Mutating a nanobody against a Tc1-like transposase DDE domain protein

The starting design is a 125-residue nanobody whose three CDR loops rest on the strands and flanking helices of its target, a Tc1-like transposase DDE domain-containing protein from Cystobacterineae. All structures and binding outcomes here are computational predictions, and none has been measured.

Target sequence: MLLVMDSTVLRWFPPLRAVWAPVGEQALVKITGENAKRTLWGAINPRTGRRVVMATRRGRQEDFMAFLRALRAAYPGRPLLLVLDRASCHTAQKSQRLAARLGIHLVLLPKQRSELNCMDHLWRPLKQHVSANRQYPTVEQHVDAAIQWVLGLSPQDALRKAGCLAEGFWLRDLLEKFWRLT

Starting design: QVQLQESGGGLVQAGGSLRLSCAASGRTLSIGGMGWFRQAPGKEREFVAAINLIDDYIKYVDSVKGRFTISRDNSKNTVYLEMNSLKPEDTAVYYCGAYDFQRSYTLTEKNVAYWGQGTQVTVSS

Residues are numbered sequentially along each chain, without an antibody numbering scheme. In the binder's CDR1, L29 lies against target A73. In CDR2, I54 rests on target M54, D55 meets target T56 and R57, and Y57 lies against target R57 and hydrogen bonds to target E140. In CDR3, F101 covers target M54 and A70, Q102 touches target V52, and the R103 backbone bonds to target Q148. Binder Y105 sits among target R38, A55, E140 and V143, and both it and binder T106 hydrogen bond to target D144.

The first candidate carries L29D and is predicted to improve binding. The leucine rests on helical target A73, whereas the aspartate only grazes it. Elsewhere, binder I54 reaches target A66, and binder Q102 settles against target A70 and bonds to its backbone, while the CDR2 hydrogen bonds to target R57 and E140 drop out. This exchange of contacts does not clearly explain the gain. L29D becomes the running best.

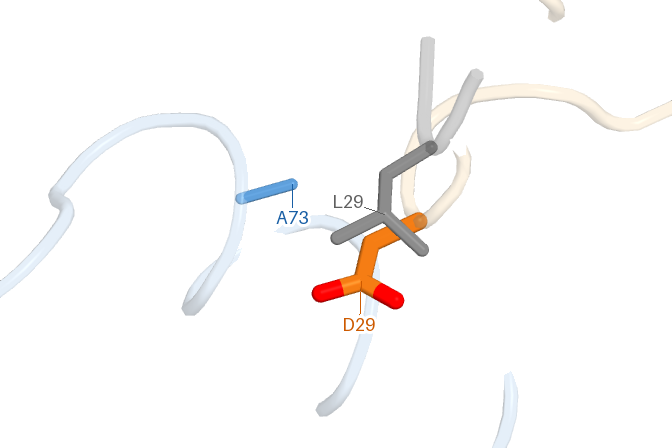
L29D beside target A73, with the old side chain in gray, the new one in orange and the target in blue. Here and below, any dashes link polar atoms that lie close in one sampled model; the text goes by what most predictions agree on, which may be fewer bonds.

With R103S in CDR3, predicted affinity is lower. Serine keeps the hydrogen bond to target Q148, which comes from the binder backbone. CDR2 regains bonds to target R57 and E140, and binder F101 gains contact with target M54, but binder I54 leaves target A66 and binder Q102 leaves target A70. A larger side chain may help seat the loop, although the contacts do not settle this. The mutation is dropped.

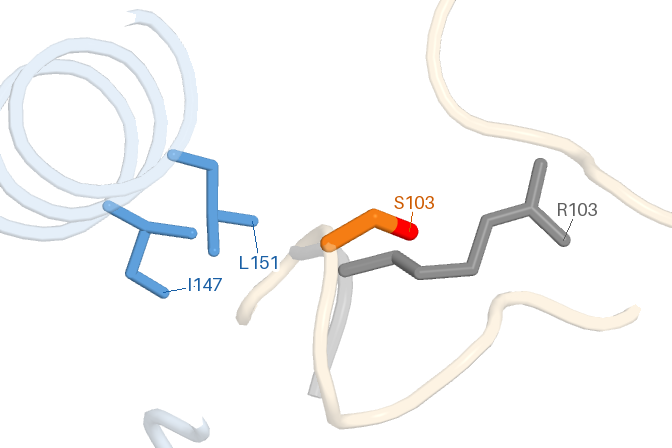
R103S with target I147 and L151.

Pairing I54L with Y57F leaves predicted binding about the same. Leucine rests on target M54 as isoleucine does, though without reaching A66, and phenylalanine keeps the ring against target R57. The tyrosine hydroxyl has no bond to the target in the running best, which may be why its removal is tolerated here. Binder N111 gains a bond to target D144, and binder Q102 loses its packing against target A70. The running best stands.

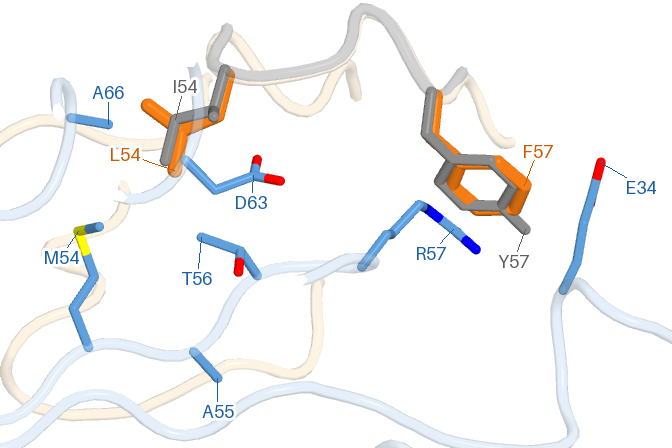
I54L and Y57F with target residues including M54, T56, R57 and A66.

The candidate with Q102N and T106R comes out far behind in the prediction. It has no reliable docked structure, so only the old contacts can be read. Binder Q102 touches target V52 and A70, and binder T106 fits against a target helix, bonding to D144 and the backbone of E140. Arginine might seem suited to those acidic residues, but it may be too long to reproduce threonine's close fit. Neither mutation is tested alone here, and the pair is discarded.

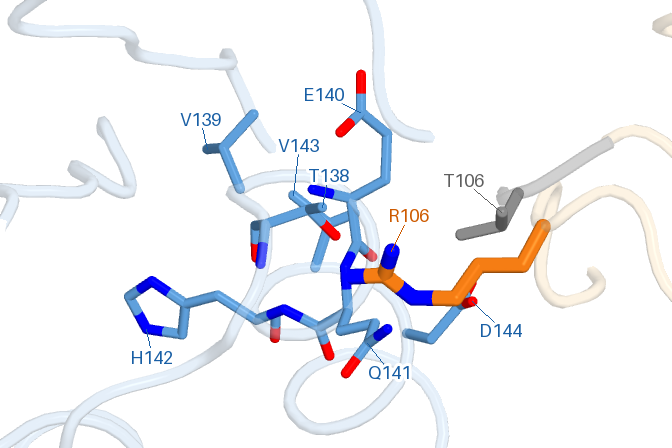
T106R laid onto the earlier design's pose, beside target T138 through D144.

Y105N alone is predicted to diminish binding sharply. The tyrosine spans target strand residues R38 and A55 and helix residues E140 and V143, and it hydrogen bonds to R38. Asparagine adds bonds to target D144 and the E140 backbone but no longer reaches R38, and neighbouring binder T106 loses hydrogen bonds to the same helix. New polar contacts apparently cannot replace a ring that fills the space between strands and helix. Y105 stays.

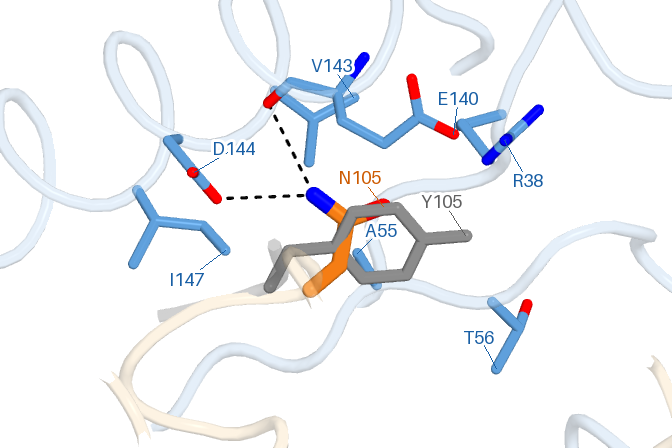
Y105N among target R38, A55, E140, V143 and D144.

When Q102M and T106I go in together, the modelled interface deteriorates badly. Methionine touches target V52 and A74 but lacks glutamine's bond to the target A70 backbone. Isoleucine still leans on target E140, yet all of threonine's hydrogen bonds to E140 and D144 vanish. Gains at binder D55 and F101 do not compensate. Both mutations replace a hydrogen-bonding side chain with a nonpolar one, so either could be responsible. Neither is kept.

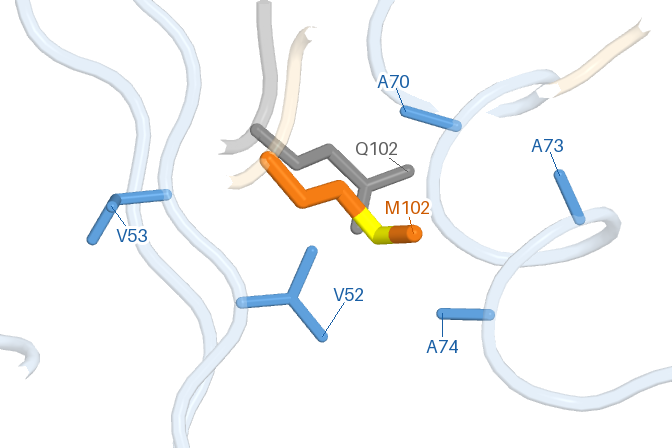
Q102M with target V52, V53, A70, A73 and A74.

Y99H with R103Y is predicted to boost binding. Binder position 99 makes no lasting contact with the target as either residue. Y103 keeps the backbone bond to target Q148 and adds packing against target L151, a nonpolar partner well suited to an aromatic ring. CDR2 recovers bonds to target E140 and the R57 backbone, while binder Q102 loosens from target V52 and A70. The L151 contact is a plausible source of the gain, but the two mutations are not separated. Both join L29D in the running best.

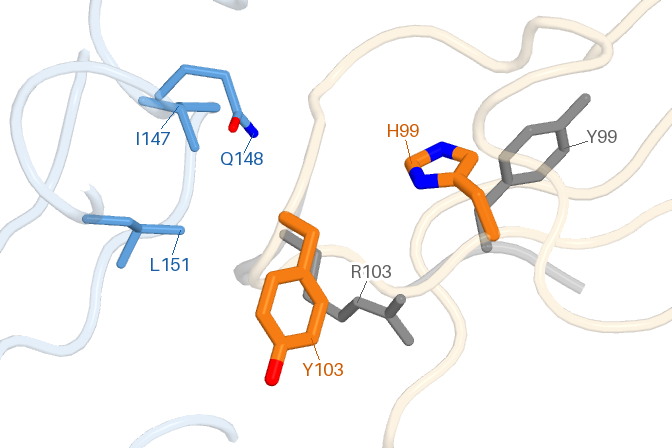
R103Y and Y99H, shown with target I147, Q148 and L151.

Predicted affinity is much lower with Y57F and Y105L. Phenylalanine stays against target R57 but gives up the packing and hydrogen bond that binder Y57 now has with target E140. Leucine keeps contact with target R38, A55 and V143 and adds T56, but loses E140 and the bonds to R38 and D144. Binder D55 also slips from target T56 and R57. Since Y57F is tolerated in an earlier pairing, suspicion falls on Y105L, although Y57 has more to lose in this background. Both tyrosines are retained.

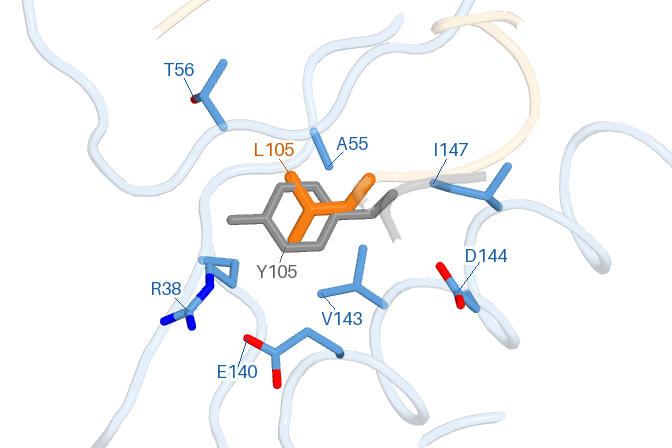
Y105L among target R38, A55, T56, E140 and V143.

Another pair at these positions, Y57Q and Y105P, is predicted to impair binding severely. The complex cannot be modelled with confidence. Both rings that lie against target E140 are gone, and proline also restricts the loop and lacks the backbone NH that could donate a bond to target D144. Any of these changes could matter, and the candidate is set aside.

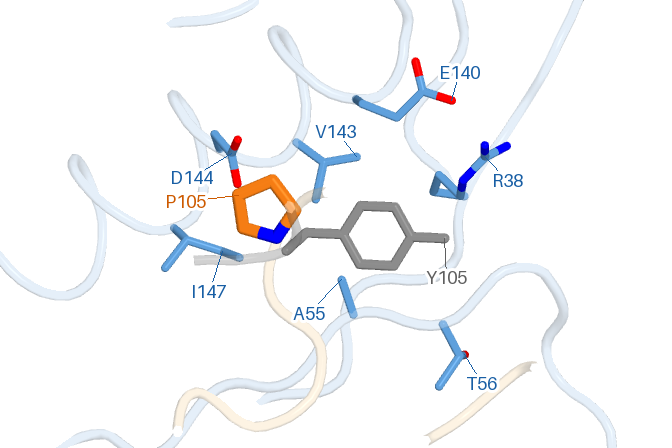
Y105P laid onto the earlier design's pose, among target R38, A55, E140, V143 and D144.

Combining D100T and Q102N gives a candidate that comes out ahead in the prediction. Binder position 100 has no persistent target contact before or after. Q102 only brushes the target in this background, whereas the shorter asparagine nestles against target V52 and L151 and bonds to the backbone of strand residue V53. Binder R27 gains a bond to the target A73 backbone, and binder Y103 gives up its L151 contact. An amide is a natural partner for a strand backbone, though D100T may contribute by shaping the loop. The result also hints that T106R drives the earlier loss with Q102N, albeit in a different background. D100T and Q102N enter the running best.

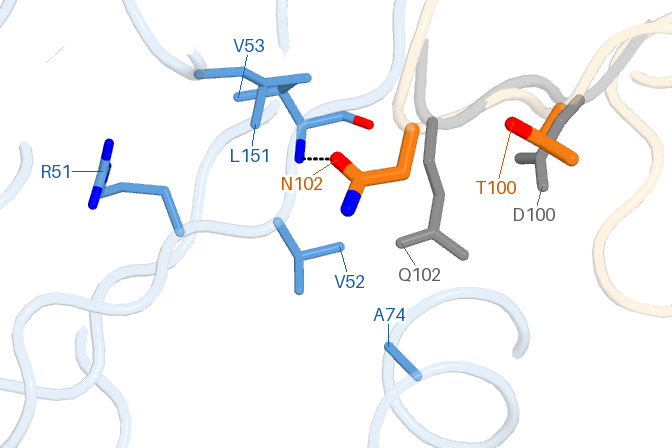
Q102N and D100T, shown with target R51, V52, V53, A74 and L151.

With D29N and F101M, the modelled interface deteriorates markedly. Binder D29 now rests on target A73, and asparagine only skims it. Methionine keeps phenylalanine's contact with target A70 but loses target M54. Binder N102 comes away from target V52 and V53, and the bond from binder R27 disappears. A rigid ring may bridge strand and helix better than a flexible chain, but D29N could share the blame. Neither is carried forward.

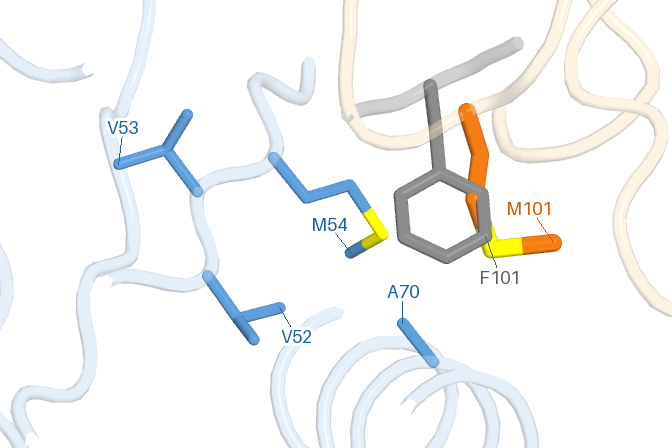
F101M with target V52, V53, M54 and A70.

D56G makes no appreciable difference to predicted affinity. Aspartate and glycine alike have only glancing contact with target R57, so this CDR2 side chain seems to contribute little despite the nearby positive charge. The running best keeps D56.

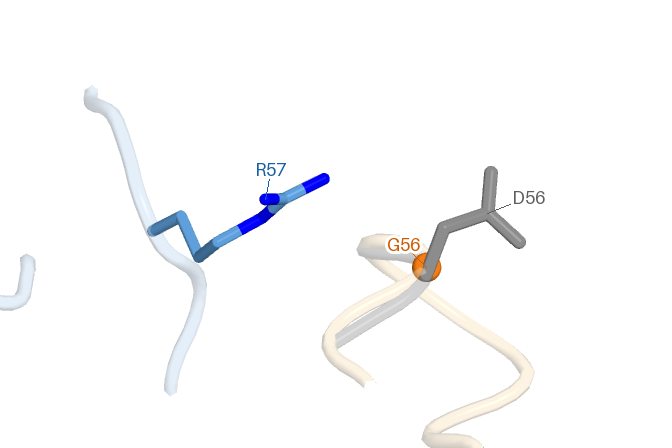
D56G beside target R57.

One position earlier, D55E is predicted to impair binding greatly. Glutamate keeps aspartate's packing on target T56 and R57 and its hydrogen bonds to R57, and even adds a salt bridge to that arginine. The losses appear in CDR3, where F101 leaves target M54 and Y103 loses its bond to target Q148, although S104 gains one to target D144. The local contacts do not explain so large a drop; perhaps the extra methylene shifts how the whole binder sits. D55 stays.

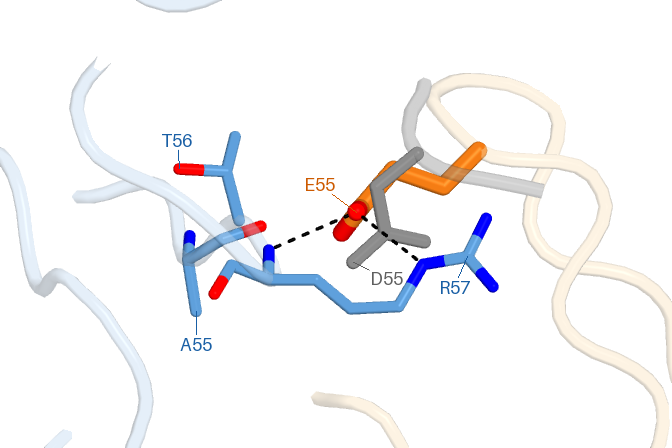
D55E with target A55, T56 and R57.

For I54D with F101L, predicted affinity is far lower, and no dependable binding arrangement emerges. In the running best, both binder residues lie against target M54, and F101 also reaches target A70. Aspartate would bring a charge to this nonpolar patch, and leucine would cover less of it. Either may be costly, and both are dropped.

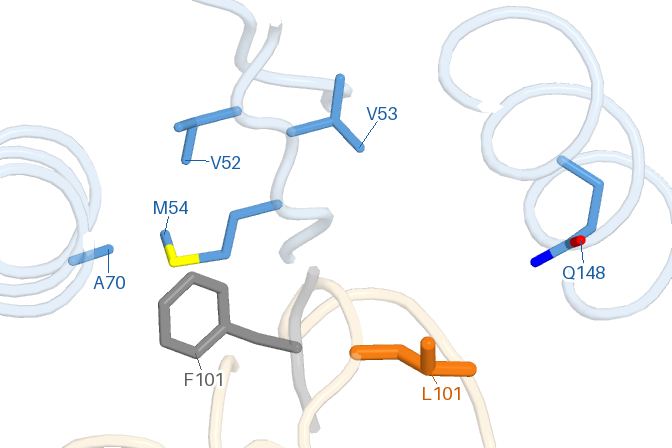
F101L laid onto the earlier design's pose, with target V52, V53, M54, A70 and Q148.

The candidate bearing Y57S and F101Y falls far behind in the prediction. Its placement on the target is too uncertain to yield contacts. Serine removes the ring that meets target R57 and E140, while tyrosine adds a hydroxyl near nonpolar target M54 and A70, where it may lack a partner. The two effects cannot be told apart, and the running best is unchanged.

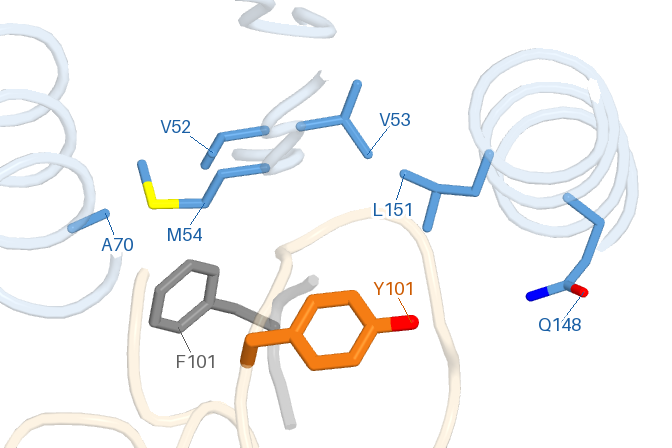
F101Y laid onto the earlier design's pose, with target residues including V52, M54, A70 and L151.

The best design overall carries L29D, Y99H, D100T, Q102N and R103Y. Its interface is modelled with confidence, and it is predicted to bind far better than the starting design.

Final design: QVQLQESGGGLVQAGGSLRLSCAASGRTDSIGGMGWFRQAPGKEREFVAAINLIDDYIKYVDSVKGRFTISRDNSKNTVYLEMNSLKPEDTAVYYCGAHTFNYSYTLTEKNVAYWGQGTQVTVSS

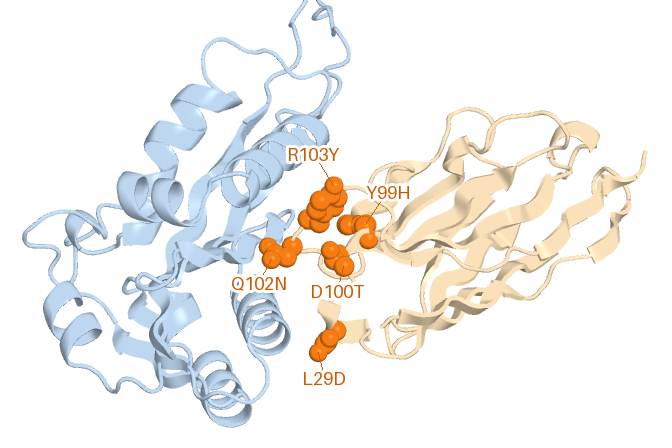
The final complex, with the target in pale blue, the binder in pale orange and the side chains that differ from the start as orange spheres.

The predictions favor a binder whose CDR3 links the target's strands to the adjacent helices. They favor tyrosine at binder position 105, reaching from target R38 to E140 and V143, and threonine at 106, bonding to target D144. Phenylalanine at 101 and an aliphatic residue at binder position 54 suit the nonpolar patch around target M54. A short amide at 102 suits the target V53 backbone, and tyrosine is favored at 103. Apart from position 105, these preferences rest largely on paired mutations. Outside CDR3, the predictions favor aspartate at 29, aspartate at 55 against target T56 and R57, and an aromatic ring at binder position 57.

They disfavor shrinking the aromatic residues at 101 and 105, putting serine at 103, stripping the hydrogen-bonding groups from 102 and 106, and bringing charge toward target M54. They also disfavor lengthening binder D55, even for a salt bridge: on this surface, a side chain of the fitting size appears to count for more than an added polar contact.